Researcher: The target is a RidA family protein from Coriobacteriales.

Target sequence: MYSIFTPDAPQPSGTFSQGASAARYVFVSGQLPIDPASGVLRDASIGVQTVQVIRNVEAVLADVGLGIDSVCKVTLFLTDLNDLEAVDEVCSERFEKPYPARSVVGVSALPHGASIQMECVACR

Starting nanobody, numbered sequentially: QVQLVESGGGLVQAGGSLRLSCAASGYTFSDYSHGWFRQAPGKEREGVAAMLTSGSVTLYADSVKGRFTISRDKGKNTVYLQMDSLKPEDTATYYCAAAPKGRPFWAFDHWGQGTQVTVSS

Predicted structure:
Amino acid sequence: MYSIFTPDAPQPSGTFSQGASAARYVFVSGQLPIDPASGVLRDASIGVQTVQVIRNVEAVLADVGLGIDSVCKVTLFLTDLNDLEAVDEVCSERFEKPYPARSVVGVSALPHGASIQMECVACR
Amino acid sequence: QVQLVESGGGLVQAGGSLRLSCAASGYTFSDYSHGWFRQAPGKEREGVAAMLTSGSVTLYADSVKGRFTISRDKGKNTVYLQMDSLKPEDTATYYCAAAPKGRPFWAFDHWGQGTQVTVSS
Repeated sequence: MYSIFTPDAPQPSGTFSQGASAARYVFVSGQLPIDPASGVLRDASIGVQTVQVIRNVEAVLADVGLGIDSVCKVTLFLTDLNDLEAVDEVCSERFEKPYPARSVVGVSALPHGASIQMECVACR
Repeated sequence: QVQLVESGGGLVQAGGSLRLSCAASGYTFSDYSHGWFRQAPGKEREGVAAMLTSGSVTLYADSVKGRFTISRDKGKNTVYLQMDSLKPEDTATYYCAAAPKGRPFWAFDHWGQGTQVTVSS
């Protein structure tokens, strides 16, 4: 197992990596809608936040030579489950068939006041 | 064949406004995302605004947020960039761009020829 680091995704600030590779699986840490260049949360619509979390996931995967098409599992954490339709509109822009397996979970809060967090597993 | 033709550029004083238009043809307009990019002399081309395929999500560069608005008219196959509170640093050639679904965000396949915007102090 080895950890993943890229300057093109938000820098970790704790006891975690941006991702980890183990055998044929790549585990992407839950991505918040933080702009990696500024380090600041995209305090914007759920659509804009969803774009940013997808871009952050893609940046972590790109460091190990993978793209979004390698994602086999997505977990979405939402502070408001009513946002799911808007999140799916953004996801449909970037994800193509075959779609990954998915869980959606409503939570009371996310770090930095985010409305969405996206966690992914990709497979080589 | 996809074609994108920009218009509406020109010379404007700082604090002024311009509206750019991009006439699109050769594809199903509602199946594509659209964006505006700009390039100043000696600088790399940068994304300014984008609208995802659904039309409900818009993205903006931090430097133009609150001043520029991307919109579209599907009936006219036209994308707009309303530029308000213009600054000299907005001086650049502005390009319209389009892409089908499945591209990384801010990645575009098709480009117009550009329209010049010059903001005098």

Modeller: Every structure here, and the effect of every change, is a computed prediction rather than a measurement.

Researcher: What does T58G+G102A+F105S do to the nanobody?

Modeller: Predicted binding is much weaker, and the variant has no reliable placement on the target. In the starting design, CDR3's F105 lies against target V51, I54, R55, V90, E93 and R94, while G102 hydrogen-bonds through its backbone to target E93 and R94. T58 in CDR2 only grazes target V48. Serine plausibly leaves the ring's largely hydrophobic pocket empty, but the three changes share the blame. The starting design remains the incumbent.

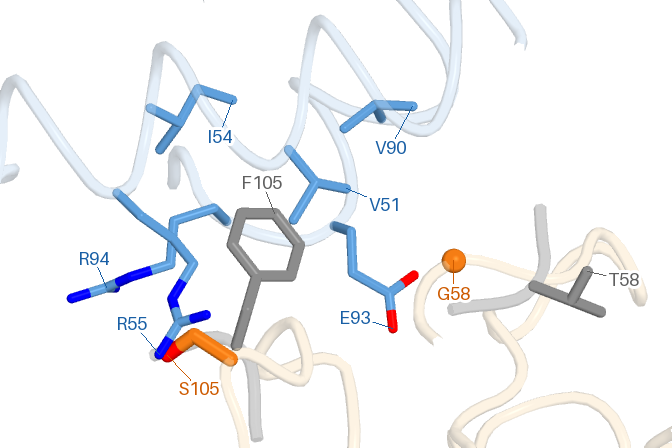
F105S and T58G laid onto the earlier pose near target V51, I54, V90 and R94, with old side chains gray, new ones orange and target residues blue. In every panel, a dashed line is a polar contact in that particular model; the description keeps to bonds found in a majority of the models.

Researcher: And W106Y in CDR3?

Modeller: The modelled interaction gets weaker. Tryptophan only brushes target R55, whereas tyrosine rests against it. Binder V57 also gains contact with target V90, and binder K65 no longer sits near the like-charged target R42. These shifts look helpful, so they don't explain the loss. W106 stays.

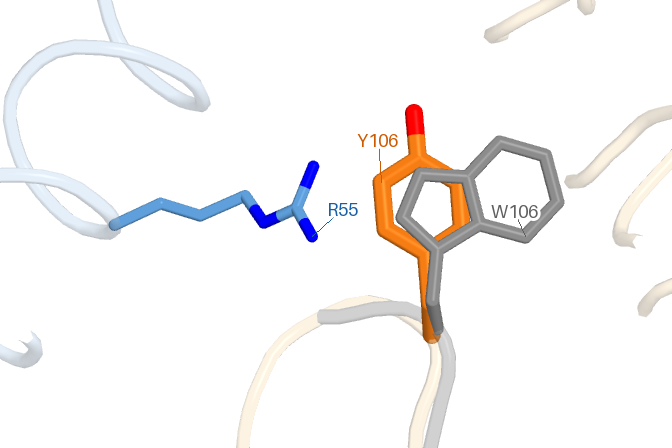
W106Y beside target R55.

Researcher: What about K101Y, in the same loop?

Modeller: It makes predicted binding far weaker, with no trustworthy pose. K101 lies against target E93, where a flexible, positive side chain suits the acidic surroundings. A rigid, neutral ring may fit less well, though that is an inference.

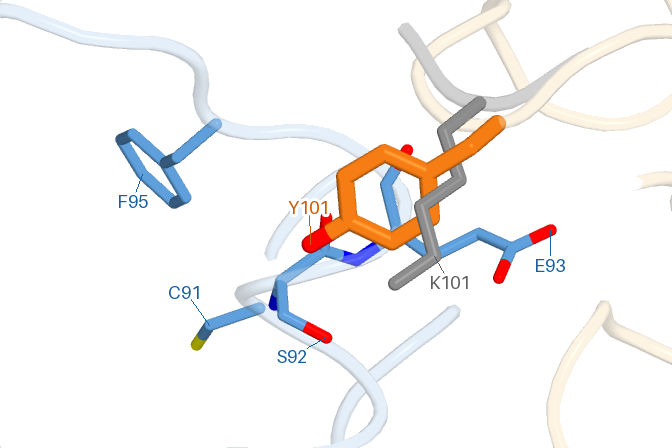
K101Y laid onto the earlier pose near target S92, E93 and F95.

Researcher: How does G102K fare?

Modeller: Predicted binding is weaker. Lysine keeps the backbone bond to target E93, adds hydrogen bonds to the backbone of target S92 and F95, and touches target E96. Binder K65 again leaves target R42. However, glycine's backbone bond to target R94 disappears, and the new contacts may not make up for it. The incumbent is unchanged.

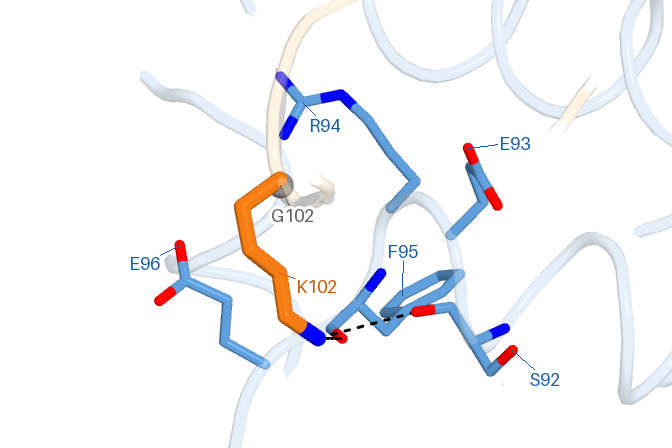
G102K with target S92, E93, R94, F95 and E96.

Researcher: Suppose we take S33T+G102A+F105R.

Modeller: The modelled interaction becomes much weaker, and the docking is uncertain. S33 in CDR1 has only marginal contact with target E93, while G102 and F105 are central to the interface. Arginine at 105 would bring a positive charge among hydrophobic residues and close to target R55 and R94. That looks unfavorable, but this variant doesn't isolate it.

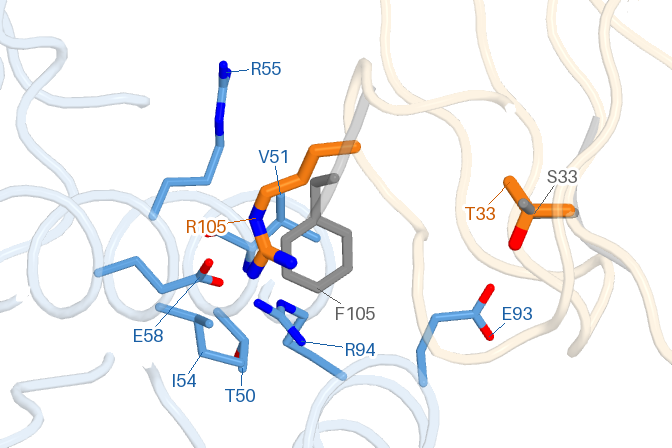
F105R and S33T laid onto the earlier pose near target V51, I54, R55, E93 and R94.

Researcher: And F105Y alone?

Modeller: Predicted binding is far weaker, and no dependable pose emerges, although only a hydroxyl is added. Phenylalanine sits between two target helices, against V51, I54 and V90. The pocket probably lacks either the room or a hydrogen-bonding partner for that hydroxyl. F105 stays.

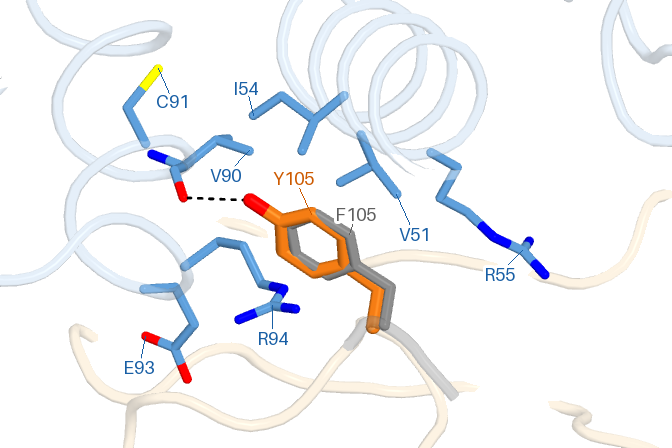
F105Y among target V51, I54, R55, V90, E93 and R94.

Researcher: What happens with T53I in CDR2?

Modeller: The modelled interaction gets stronger. Threonine bonds to target E93 through both backbone and side chain. Isoleucine keeps the backbone bond and replaces the other with packing against that glutamate. Binder S54 gains its own backbone bond to E93, while binder F105 loses touch with it. Nonpolar contact and an extra backbone bond seem to outweigh the lost hydroxyl. T53I joins the incumbent.

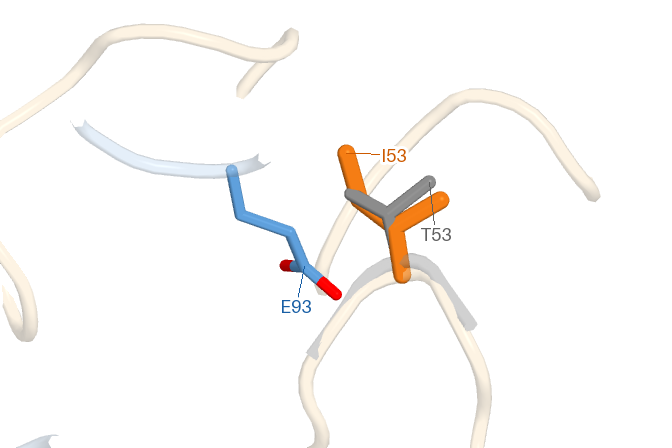
T53I against target E93.

Researcher: On that background, what of S54K+G102P+F105I?

Modeller: Predicted binding turns out much weaker, without a credible placement. Binder S54 had been touching target E89 and bonding to E93. Proline at 102 removes a backbone NH and constrains a stretch that bonds to target E93 and R94, while isoleucine at 105 cannot reproduce a flat ring's shape. Any of the three could contribute, and none is kept.

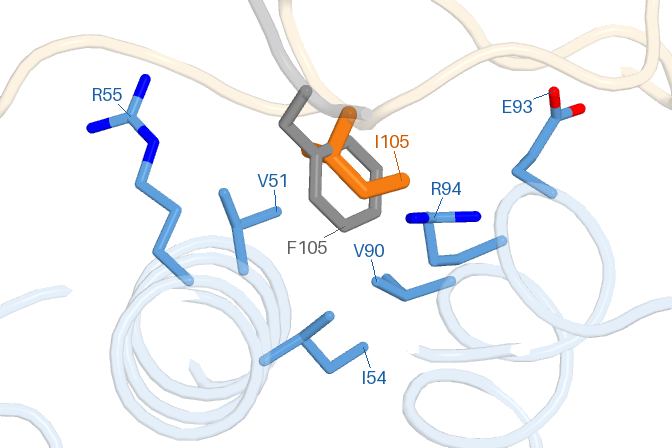
F105I with target V51, I54, V90 and R94.

Researcher: How about S56R in CDR2?

Modeller: Here predicted binding is stronger. Serine's hydrogen bond to target E89 becomes a salt bridge, and binder S54 picks up a hydrogen bond to the same glutamate. A long, positive side chain appears well matched to this acidic helix. Binder K65 also moves away from target R42, though that happened in weaker variants too. The incumbent now carries T53I+S56R.

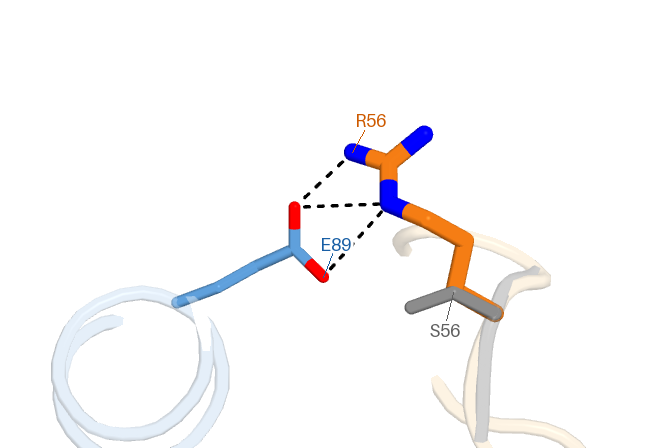
S56R with target E89.

Researcher: What does L52A+R56I+L59F give?

Modeller: A far weaker modelled interaction, with no settled pose. In the incumbent's CDR2, L52 contacts target V90 and E93, R56 pairs with target E89, and L59 covers target V48 and V51. Alanine shortens one hydrophobic contact, isoleucine cannot form the salt bridge, and phenylalanine may crowd the valines. Their separate costs are unknown.

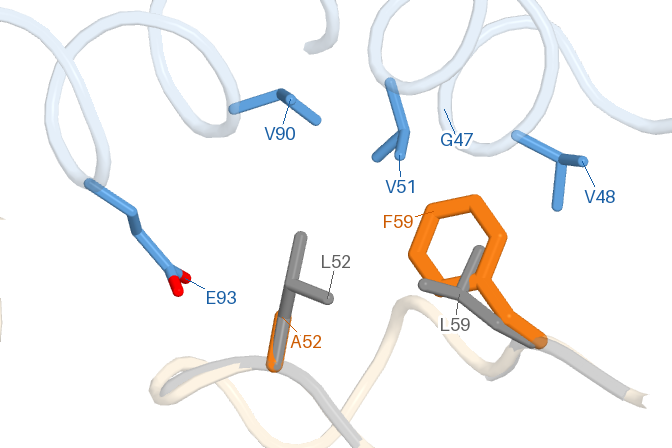
L59F and L52A laid onto the earlier pose near target V48, V51, V90 and E93.

Researcher: And L52R+K101R+W106D?

Modeller: Predicted binding is much weaker, and the complex cannot be placed with confidence. Arginine at 52 would put a charge against target V90, where leucine supplies nonpolar contact. K101R preserves the charge beside target E93, but W106D removes a large ring that now rests on target R55. Lost hydrophobic packing is a plausible cause, though no single change can be blamed.

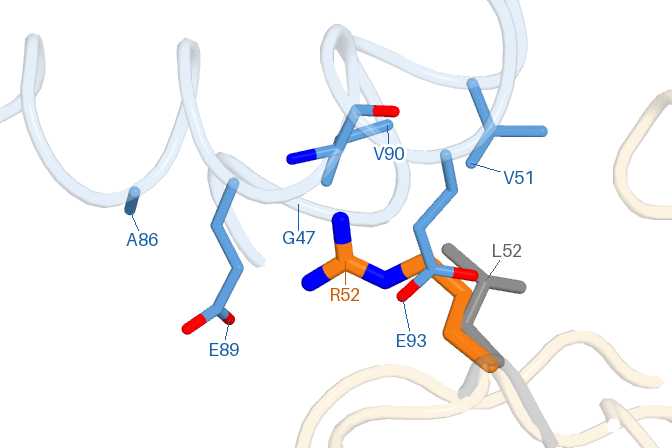
L52R laid onto the earlier pose near target V51, E89, V90 and E93.

Researcher: What does G102A do by itself?

Modeller: The modelled interaction gets far weaker, leaving no reliable pose. One methyl group may disturb the backbone that bonds to target E93 and R94 while reaching too little to compensate. Simple crowding is an incomplete explanation, since the larger lysine kept a pose. G102A could account for much of the loss in the earlier combinations containing it.

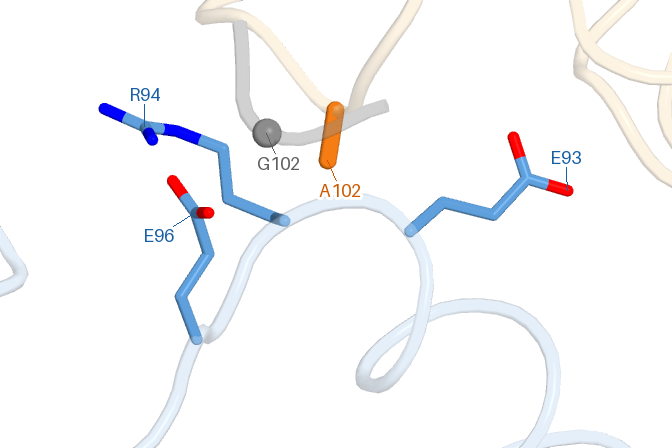
G102A laid onto the earlier pose beside target E93, R94 and E96.

Researcher: How does L52T+R56L+G102S compare?

Modeller: Its predicted binding is much weaker than the incumbent's, and its position on the target is unresolved. Threonine offers less nonpolar surface to target V90, leucine gives up the charge pairing with target E89, and serine may unsettle the backbone bonds to target E93 and R94. Those effects can't be separated here.

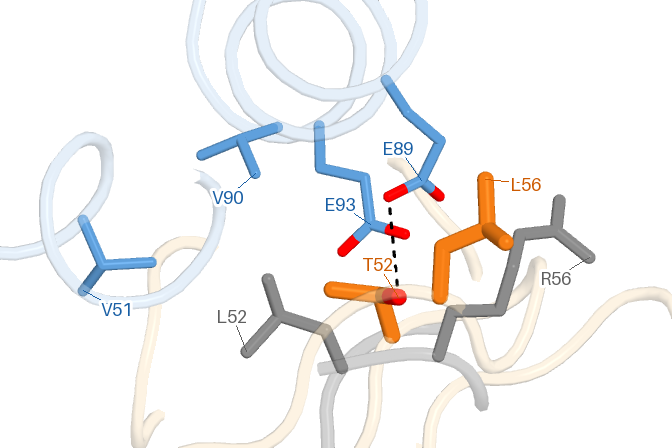
L52T and R56L near target V51, E89, V90 and E93.

Researcher: What about S33A+A99R+G102Y?

Modeller: Predicted binding gets stronger. Tyrosine at 102 keeps both backbone bonds, to target E93 and R94, and adds contact with F95 and E96 in the adjoining target loop. Position 33 has no consistent target contact before or after. Arginine at 99 in CDR3 just reaches target E93, where alanine made no lasting contact, and binder F105 loses contact with target R55.

The tyrosine is a tempting explanation, since it reaches further than alanine and retains the bond that lysine lost. It is never tested alone, however, so the gain belongs to the combination. All three changes enter the incumbent.

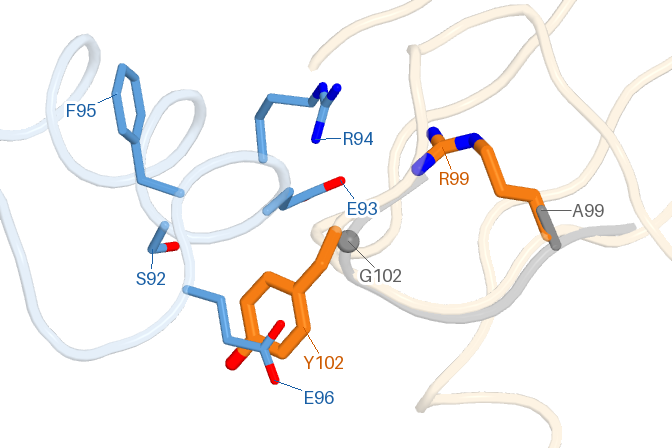
G102Y and A99R with target E93, R94, F95 and E96.

Researcher: And W106E?

Modeller: The modelled interaction is far weaker, with no convincing pose. Tryptophan lies against target R55, and glutamate might seem a natural partner for that arginine. Since tyrosine also does worse, the large indole may matter for packing or for supporting CDR3's shape in a way that charge cannot replace. W106 stays.

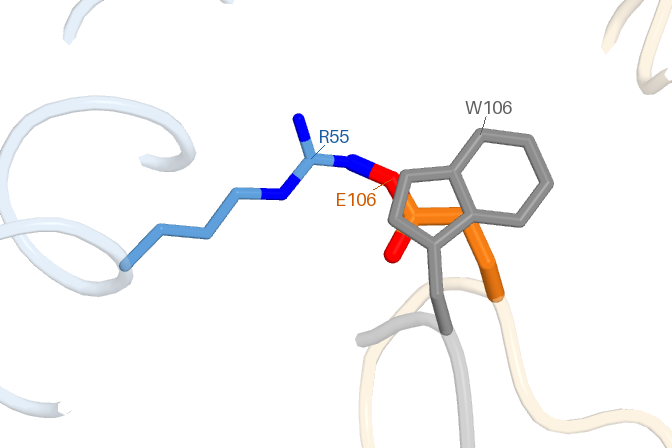
W106E beside target R55.

Researcher: Which design is best overall?

Modeller: The one carrying S33A+T53I+S56R+A99R+G102Y. Its predicted binding is much stronger than the starting design's, and its interface is modelled with confidence.

Its sequence is: QVQLVESGGGLVQAGGSLRLSCAASGYTFSDYAHGWFRQAPGKEREGVAAMLISGRVTLYADSVKGRFTISRDKGKNTVYLQMDSLKPEDTATYYCAARPKYRPFWAFDHWGQGTQVTVSS

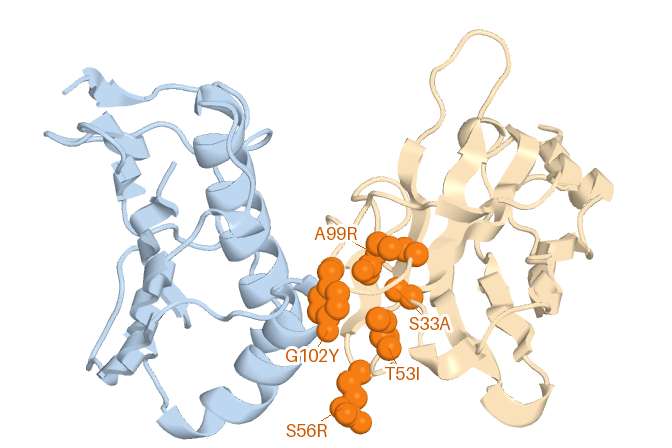
The whole final complex, with the target pale blue, the binder pale orange and side chains that differ from the start as orange spheres.

Researcher: So what does this target want from a binder?

Modeller: The predictions favor hydrophobic coverage of two helices, anchored by hydrogen bonds and charge pairing. Binder F105 fills the pocket at target V51, I54, V90 and R94, flanked by P104 on R94 and W106 on R55. Binder L52, V57 and L59 extend the nonpolar coverage across target G47, V48, V51 and V90. In the framework, D62 pairs with target R42, despite lying near the like-charged D35.

Target E93 is the hub for backbone bonds from binder positions 53, 54 and 102, with isoleucine preferred over threonine at 53. Target E89 favors arginine at binder 56. At binder 102, glycine works, as does tyrosine reaching target F95 and E96, at least alongside A33 and R99.

The predictions argue against even an added hydroxyl at binder 105, tyrosine or glutamate at 106, tyrosine at 101, and alanine or lysine at 102. Replacing L52 also looks risky, though that evidence comes only from combined changes.